The target is a toxin from Gammaproteobacteria, possibly a single domain of it.

Target sequence: MSVTPFIRPLARQDMLDIWQYTCDKWGRRQADRYLRELAEKLSVLAGMPELGRAADYIFSGLRVYHFRHHIVLYQITATHIDIIRVLHERMDVTQHPLS

Starting antibody Fv: VH: EVQLVQSGAEVKKPGSSVKVSCKASGGIFSSAEYSWVRQAPGQGLEWMGGINLAFNTINYAQKFQGRVTITADESTSTAYMELSSLRSEDTAVYYCAREDLMDLDDEDVSWGQGTLVTVSS VL: NFMLTQPHSVSESPGKTVTISCTRSSGYIVLNSVYWYQQRPGSAPTTVIYRDEYRSSGVPDRFSGSIDSSSNSASLTISGLKTEDEADYYCQSYDASPRATVFGGGTKLTVL

Here is the predicted structure of the unmutated complex.
Amino acid sequence: MSVTPFIRPLARQDMLDIWQYTCDKWGRRQADRYLRELAEKLSVLAGMPELGRAADYIFSGLRVYHFRHHIVLYQITATHIDIIRVLHERMDVTQHPLS
Amino acid sequence: EVQLVQSGAEVKKPGSSVKVSCKASGGIFSSAEYSWVRQAPGQGLEWMGGINLAFNTINYAQKFQGRVTITADESTSTAYMELSSLRSEDTAVYYCAREDLMDLDDEDVSWGQGTLVTVSS
Amino acid sequence: NFMLTQPHSVSESPGKTVTISCTRSSGYIVLNSVYWYQQRPGSAPTTVIYRDEYRSSGVPDRFSGSIDSSSNSASLTISGLKTEDEADYYCQSYDASPRATVFGGGTKLTVL
């Protein structure tokens, strides 16, 4: 299993949005720190894919991992994990597209 | 390490209004959500509404819509809850609670000490 | 719109283990963090567990939180019960649509 997660386009945009929002509220140092810690946790998750909770009853193959104020939606493949979305825990997940 | 200090107890007549304050010390005022939760004697915790300063939204529980107004004053780091048209059923302890929505070093929920509001004729 | 259902009361002997359940009536508990609060008589609530499983500062490690996706529930587990654990316990989660905070009805823990 690869320790490098694949970041899907929507998840990449989510992470950019988190950086922009955090930068606007707390400044660049906090935004850079938050994204660095998130990226480190995504690598941990890629090395331990079962760390998140199975959520197949929402969508087949879906897993959910909570990182601080966000939830990471991902799938486990044969060779790596796919990071589908990174949404704030206050967002309604069912109202956001997964692809 | 964020401390919330609420205004003191109040005795009110039916039909009047009460405004309870919640002053925050520590943390970043504008990065948090401030919630108002009341507890009638012998009852559980009841959410009334909250002001989310991180996302600039205000939400009220349907039961209190039209009677409750939640505001904040950044210059004094103080959140407010005003409940109008008071009835005896509004006798309760009113709590504020704070959660920082983005701070990596402050992930807990802080509670104020509570404000007893007694509504009697 | 959902409800969080807790047992009205639980009791157990000192040294034993108790589990307090918190069942979400609709939607998916796994999507919104669950918090647990302790309230002793005459006191404000204090946070015991935040974001499903993390203990608040100063909370003993005999307190733990967990999520069971299949039953759509959260649990607070207290091992090695002490008489000082006697309190009311509330679970809480967030409803994203409509945007609201939802509290469970509370559970009175008695340590006999």
């Amino acid at each position: 299993m690869s320790v490098t997660p694949f970041i899907r386009p929507l998840a990449r945009q989510d992470m950019l949005d988190i950086w922009q929002y955090t930068c606007d509220k707390w400044g660049r140092r906090q935004a850079d720190r938050y994204l660095r810690e998130l990226a480190e946790k995504l690598s941990v998750l890629a090395g331990m894919p079962e760390l998140g909770r199975a959520a197949d009853y929402i969508f087949s193959g879906l897993r959910v991992y909570h990182f601080r104020h966000h939830i990471v939606l991902y799938q486990i493949t044969a060779t790596h994990i796919d990071i589908i979305r990174v949404l704030h825990e206050r967002m309604d997940v069912t109202q956001h597209p997964l692809s | 390490e964020v401390q919330l200090v609420q205004s003191g107890a109040e005795v009110k007549k039916p039909g009047s209004s009460v405004k309870v304050s919640c002053k925050a010390s520590g943390g970043i005022f504008s990065s948090a959500e401030y919630s108002w939760v009341r507890q009638a004697p012998g009852q559980g915790l009841e959410w009334m509404g909250g002001i989310n300063l991180a996302f600039n939204t205000i939400n009220y529980a349907q039961k209190f819509q039209g009677r409750v107004t939640i505001t904040a004053d950044e210059s004094t780091s103080t959140a407010y809850m005003e409940l109008s048209s008071l009835r005896s059923e509004d006798t309760a302890v009113y709590y504020c609670a704070r959660e920082d929505l983005m701070d990596l070093d402050d992930e807990d929920v802080s509670w104020g000490q509570g404000t007893l509001v007694t509504v009697s004729s | 719109n959902f409800m969080l259902t807790q047992p009205h009361s639980v009791s157990e002997s000192p040294g034993k283990t108790v589990t307090i359940s918190c069942t979400r009536s609709s939607g998916y508990i796994v999507l919104n963090s669950v918090y647990w609060y302790q309230q002793r008589p005459g006191s404000a609530p204090t946070t015991v567990i935040y974001r499903d499983e993390y203990r608040s500062s100063g909370v003993p490690d005999r307190f733990s939180g967990s999520i069971d996706s299949s039953s759509n529930s959260a649990s607070l587990t207290i091992s090695g019960l002490k008489t000082e654990d006697e309190a009311d316990y509330y679970c809480q989660s967030y409803d994203a649509s409509p945007r609201a905070t939802v509290f469970g009805g509370g559970t009175k823990l008695t340590v006999l």

Every structure and binding outcome described here is computed, not measured.

What happens with N56S in the antibody's heavy chain (HC) plus V30T and S33P in its light chain (LC), numbering each chain sequentially? The variant ranks worse than the starting design, which remains the current lead. HC S56 loses a faint contact with target K25, while LC T30 trades packing on target R53 for a hydrogen bond to Y57. LC P33 rests against target E89 but cannot hydrogen-bond to it as serine does. Any of these edits could be responsible.

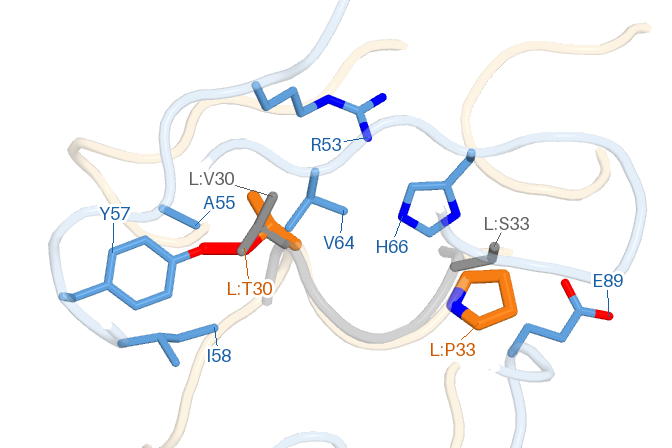
LC V30T and S33P near target R53, Y57, H66 and E89, with old side chains gray, new ones orange and target residues blue. In every panel, a dashed line is a polar contact in that particular model; the text counts only contacts that most of the models share.

How do HC E33R, L101N and E107D fare together? Predicted affinity decreases sharply. In the current lead, HC E33 and E107 form salt bridges with target R90 and R68, respectively, and HC L101 has a backbone hydrogen bond to target H69. The variant has no reliable pose, but placing arginine opposite R90 plausibly turns attraction into repulsion.

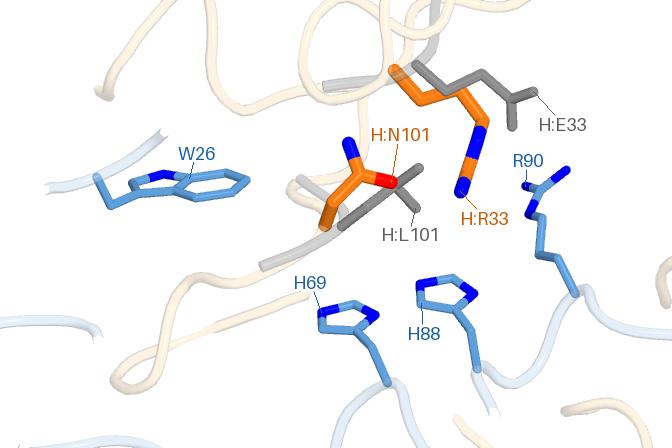
HC L101N and E33R with target W26, H69, H88 and R90.

Does LC Y35N make a difference? The ranking is about the same, and the edit is not kept. The tyrosine only grazes target E89 and the asparagine makes no lasting contact, so there seems little to lose.

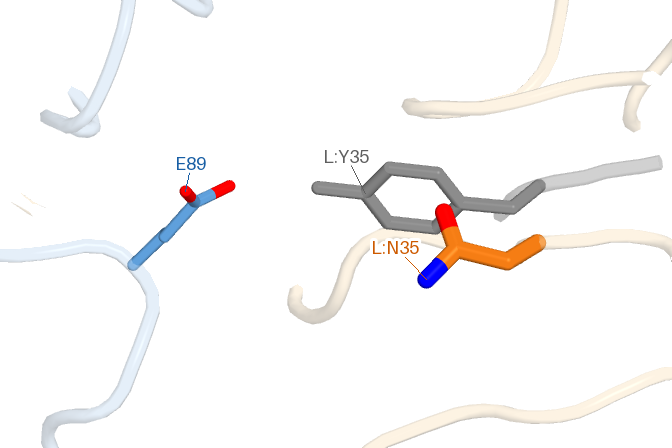
LC Y35N beside target E89.

What about HC S31L and A54D with LC D52E? By the model, this variant is much less likely to bind. Before the edits, HC S31 lies against target W26, HC A54 has a backbone hydrogen bond to target Y21, and LC D52 pairs with target R53. Each replacement is larger, so crowding is possible, but no dependable structure is available to show it.

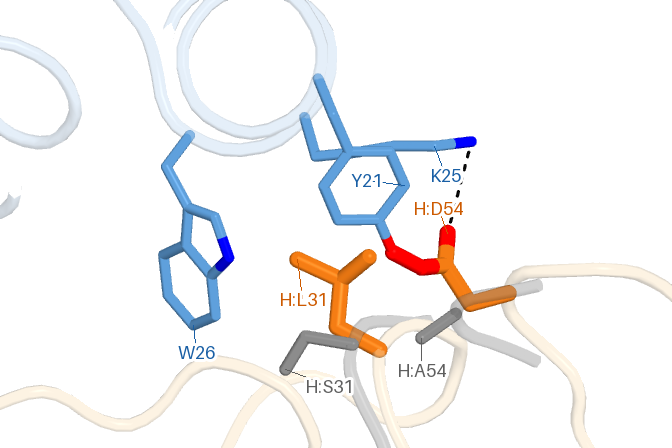
HC A54D and S31L near target Y21, K25 and W26.

What does LC A96K do? Predicted affinity decreases. Alanine simply sits against target D92, whereas lysine extends along R90, M91 and D92 and hydrogen-bonds to the backbone of E89 and M91. These added contacts do not explain the decline, though confining a flexible, positive side chain beside R90 may be costly.

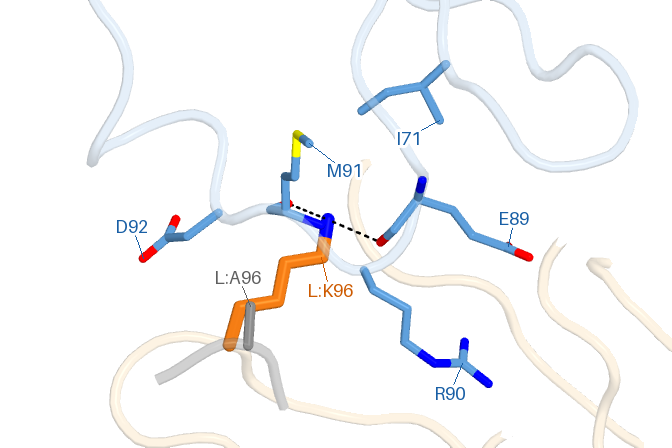
LC A96K among target E89, R90, M91 and D92.

How does HC A54I compare? It ranks far worse, and the model cannot place it with confidence. Isoleucine branches right next to the main chain, which may disturb the close approach behind alanine's backbone hydrogen bond to target Y21.

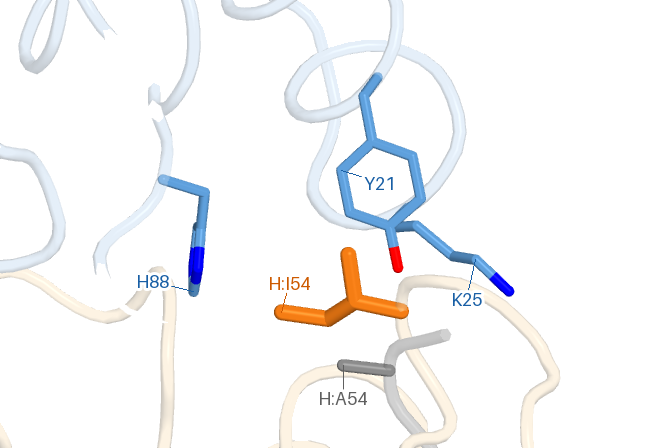
HC A54I with target Y21, K25 and H88.

What follows from HC L101P, in CDR-H3? Predicted affinity decreases steeply. The leucine has a backbone hydrogen bond to target H69. Proline lacks an amide hydrogen and restricts the backbone, so it may break that bond or reshape the loop, although its pose is too uncertain to tell.

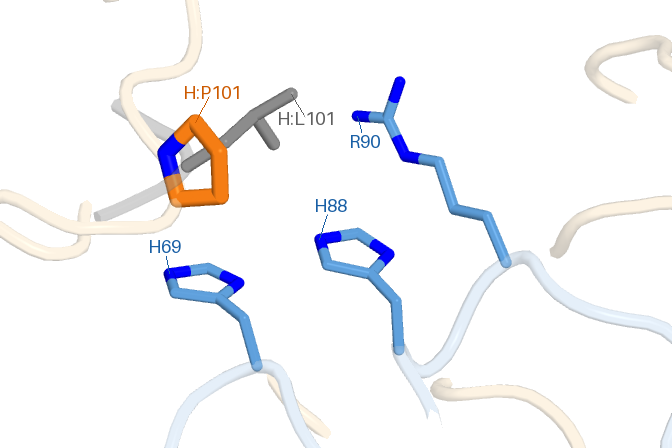
HC L101P near target H69, H88 and R90.

Does pairing HC L104I with LC R51G change the ranking? Hardly, so the current lead stands. Like leucine, HC I104 packs against target R33, Y34 and R68 and keeps the backbone hydrogen bond to R68. LC G51 removes a positive charge near target R68 but also gives up packing against it, and these effects may cancel.

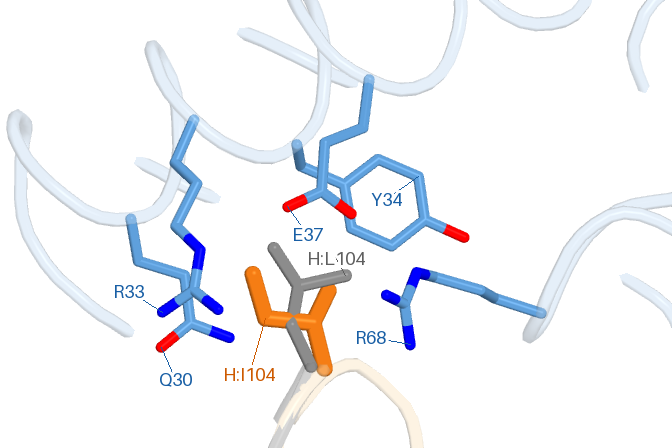
HC L104I among target R33, Y34 and R68.

Where does HC D100Q land when combined with LC Y94Q and S97H? It ranks far worse, with no trustworthy pose. In the current lead, HC D100 only brushes target W26 and H69, as LC S97 does target D92. LC Y94 packs against target R90, making its loss the likeliest cause, though this variant cannot isolate it.

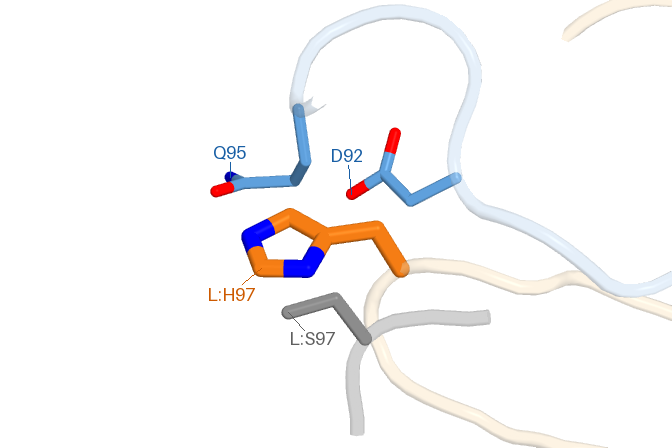
LC S97H beside target D92 and Q95.

What is the effect of HC N52E with LC R51D and Y94E? The model finds binding much less likely and settles on no clear pose. HC N52 has no stable target contact to lose, and an acid at LC 51 could in principle complement target R68. Any such benefit seems outweighed, perhaps by removing the LC Y94 ring from target R90.

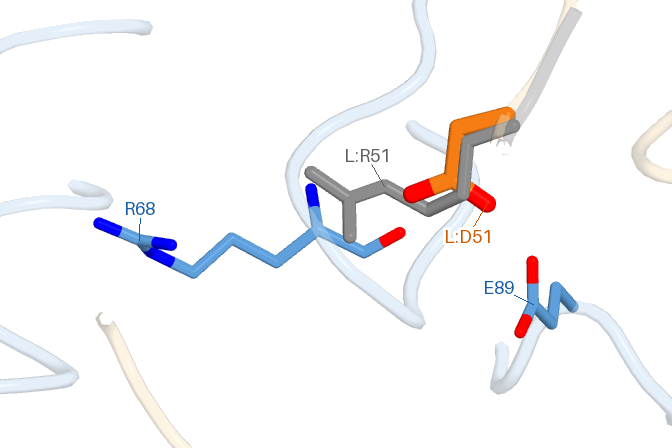
LC R51D near target R68 and E89.

How about HC A54N with HC E99D? Predicted affinity is essentially unchanged, and neither edit is retained. HC N54 loses the backbone hydrogen bond to target Y21, and HC F55 stops packing on that ring. Meanwhile, the shorter HC D99 keeps the salt bridge to target R90 while avoiding the like charge of target E89. A loss and a gain may be offsetting each other.

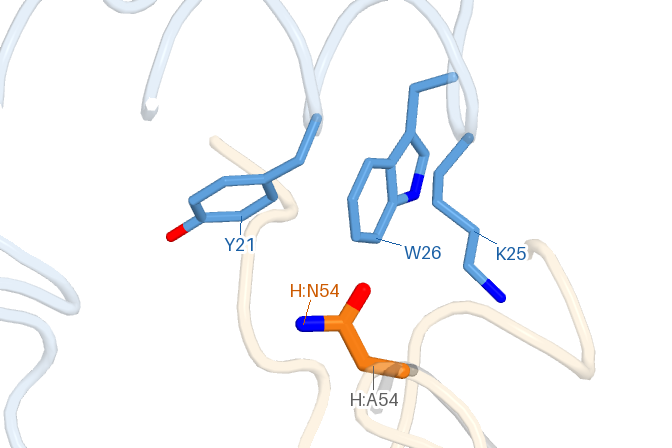
HC A54N with target Y21, K25 and W26.

What does HC A54V bring? A large decrease in predicted affinity. No reliable pose emerges, but valine shares isoleucine's branching, supporting the idea that bulk close to the backbone fits poorly beside target Y21.

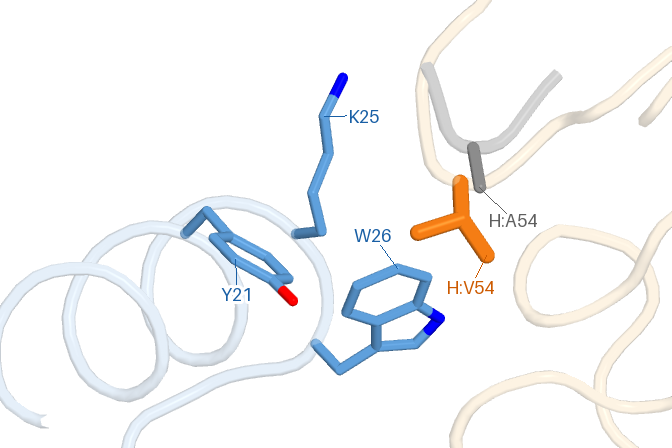
HC A54V near target Y21, K25 and W26.

And HC A54Q? It ranks worse, though less severely than valine or isoleucine. Its placement is also uncertain. Glutamine carries its bulk farther from the backbone, which may be easier to accommodate near target Y21, yet alanine is still preferred.

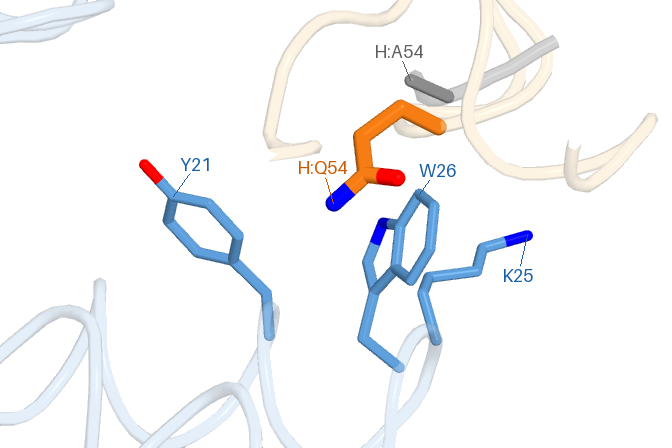
HC A54Q beside target Y21, K25 and W26.

How does LC Y94E fare alone? The variant is far less likely to bind, by the model, and lacks a convincing pose. Glutamate might seem a natural partner for target R90, but tyrosine offers a broad aromatic face for arginine to lie against. Opposite charge apparently cannot replace that packing.

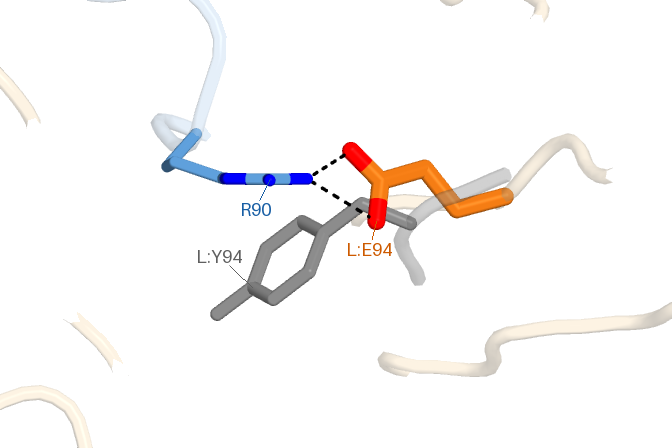
LC Y94E with target R90.

What if the edit is LC Y94T? Predicted affinity again decreases greatly, leaving the pose unresolved. Threonine retains a hydroxyl but has neither the ring nor the reach, suggesting that these are what target R90 needs.

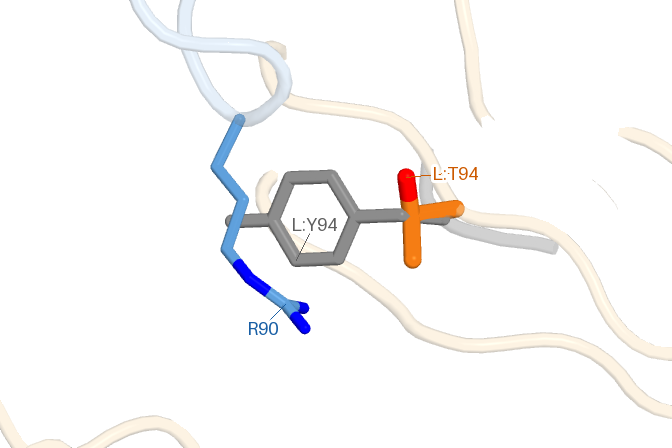
LC Y94T beside target R90.

What happens with HC E99L? It ranks far better and becomes the current lead. Glutamate forms a salt bridge with target R90 but sits close to the negative target E89. Leucine only skims R90, yet it removes that repulsion and probably the cost of burying a charge. Elsewhere, HC L101 gains packing on target R90 and HC M102 on target K25, while LC S33 loses its hydrogen bond to target E89. A salt bridge, it seems, can cost more than it returns when a like charge is next door.

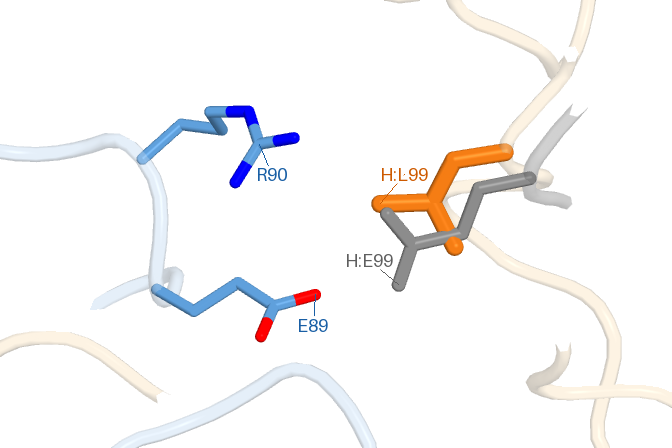
HC E99L near target E89 and R90.

With HC L99 in place, what do HC M102F, HC D103W and LC N32S do? Predicted affinity increases, and all three are carried forward. HC M102 packs on target Y21, K25 and W26, whereas F102 nestles among the rings of Y21, W26, H70 and H88. HC W103 gives up aspartate's contacts with target W26 and H69 to spread over R33, Y34, E37 and R68. LC 32 merely shifts a glancing contact from target E89 to H66. Aromatic packing is a plausible explanation, but the edits are not tested separately.

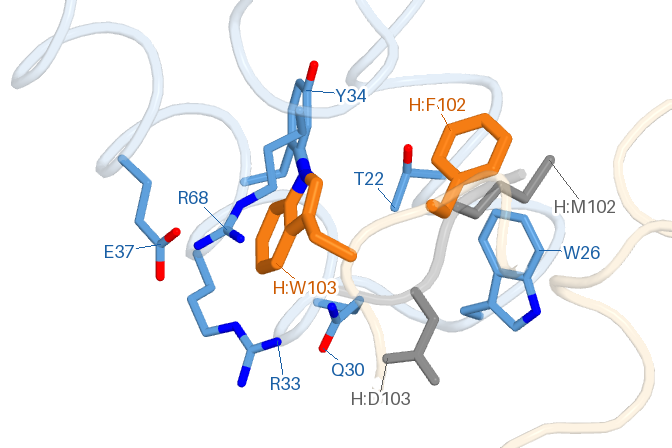
HC M102F and D103W among target W26, R33, Y34 and R68.

How does this lead respond to HC N56D and LC E53D? The variant is more likely to bind, by the model, and takes over as the current lead. HC N56 scarcely reaches target Y21 and K25, but D56 forms a salt bridge with K25. LC D53 likewise turns a marginal contact with target R53 into a salt bridge. HC F102 gains contacts too, while HC E107 loses its pairing with target R68. Better-placed acids probably help, though their separate shares are unknown.

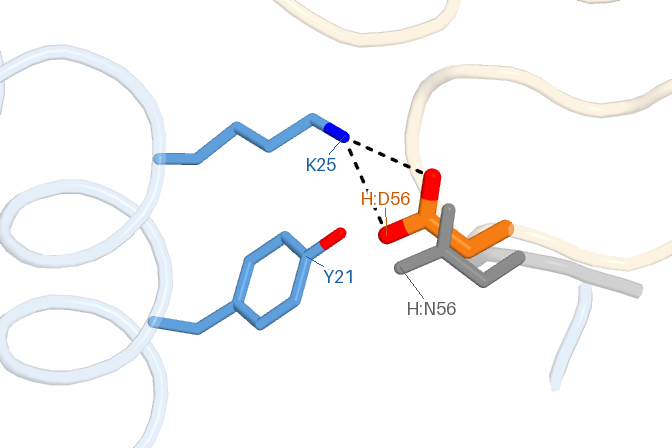
HC N56D beside target Y21 and K25.

The best design overall carries HC N56D, E99L, M102F and D103W with LC N32S and E53D. It ranks far better than the start, and its interface is predicted with confidence.

Final sequence: VH: EVQLVQSGAEVKKPGSSVKVSCKASGGIFSSAEYSWVRQAPGQGLEWMGGINLAFDTINYAQKFQGRVTITADESTSTAYMELSSLRSEDTAVYYCARLDLFWLDDEDVSWGQGTLVTVSS VL: NFMLTQPHSVSESPGKTVTISCTRSSGYIVLSSVYWYQQRPGSAPTTVIYRDDYRSSGVPDRFSGSIDSSSNSASLTISGLKTEDEADYYCQSYDASPRATVFGGGTKLTVL

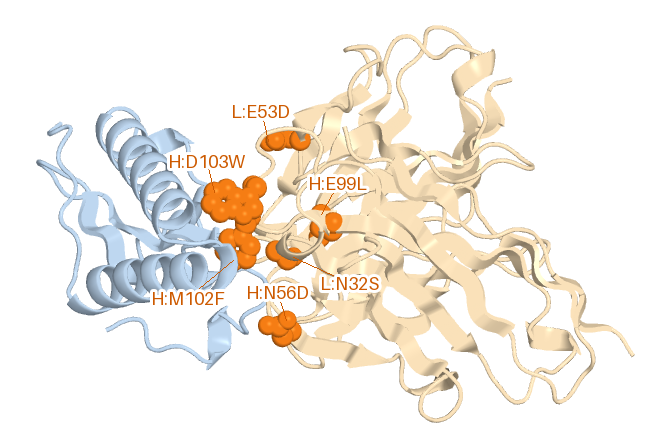
The whole final complex, with the target pale blue, the binder pale orange and side chains that differ from the start as orange spheres.

Against this target, the predictions favor a hydrophobic, aromatic center in CDR-H3. Leucine at HC 99 has the clearest support, and in the final model it joins HC L101 against target H69. Aromatic residues at HC 102 and 103, favored as part of a group of edits, cover the target surface around Y21, W26 and Y34. Target R90 appears to want the ring of LC Y94 and the acid of HC E33.

Around this center, the predictions favor acids facing basic residues: HC D56 at target K25, and LC D52 and D53 at target R53. LC Y28, V30 and L31 supply packing across target Y57, I58 and V64.

They disfavor valine, isoleucine or glutamine in place of the small HC A54, proline at HC 101, lysine at LC 96 and loss of the ring at LC 94. They also argue against glutamate at HC 99, close to target E89, even though it makes a salt bridge.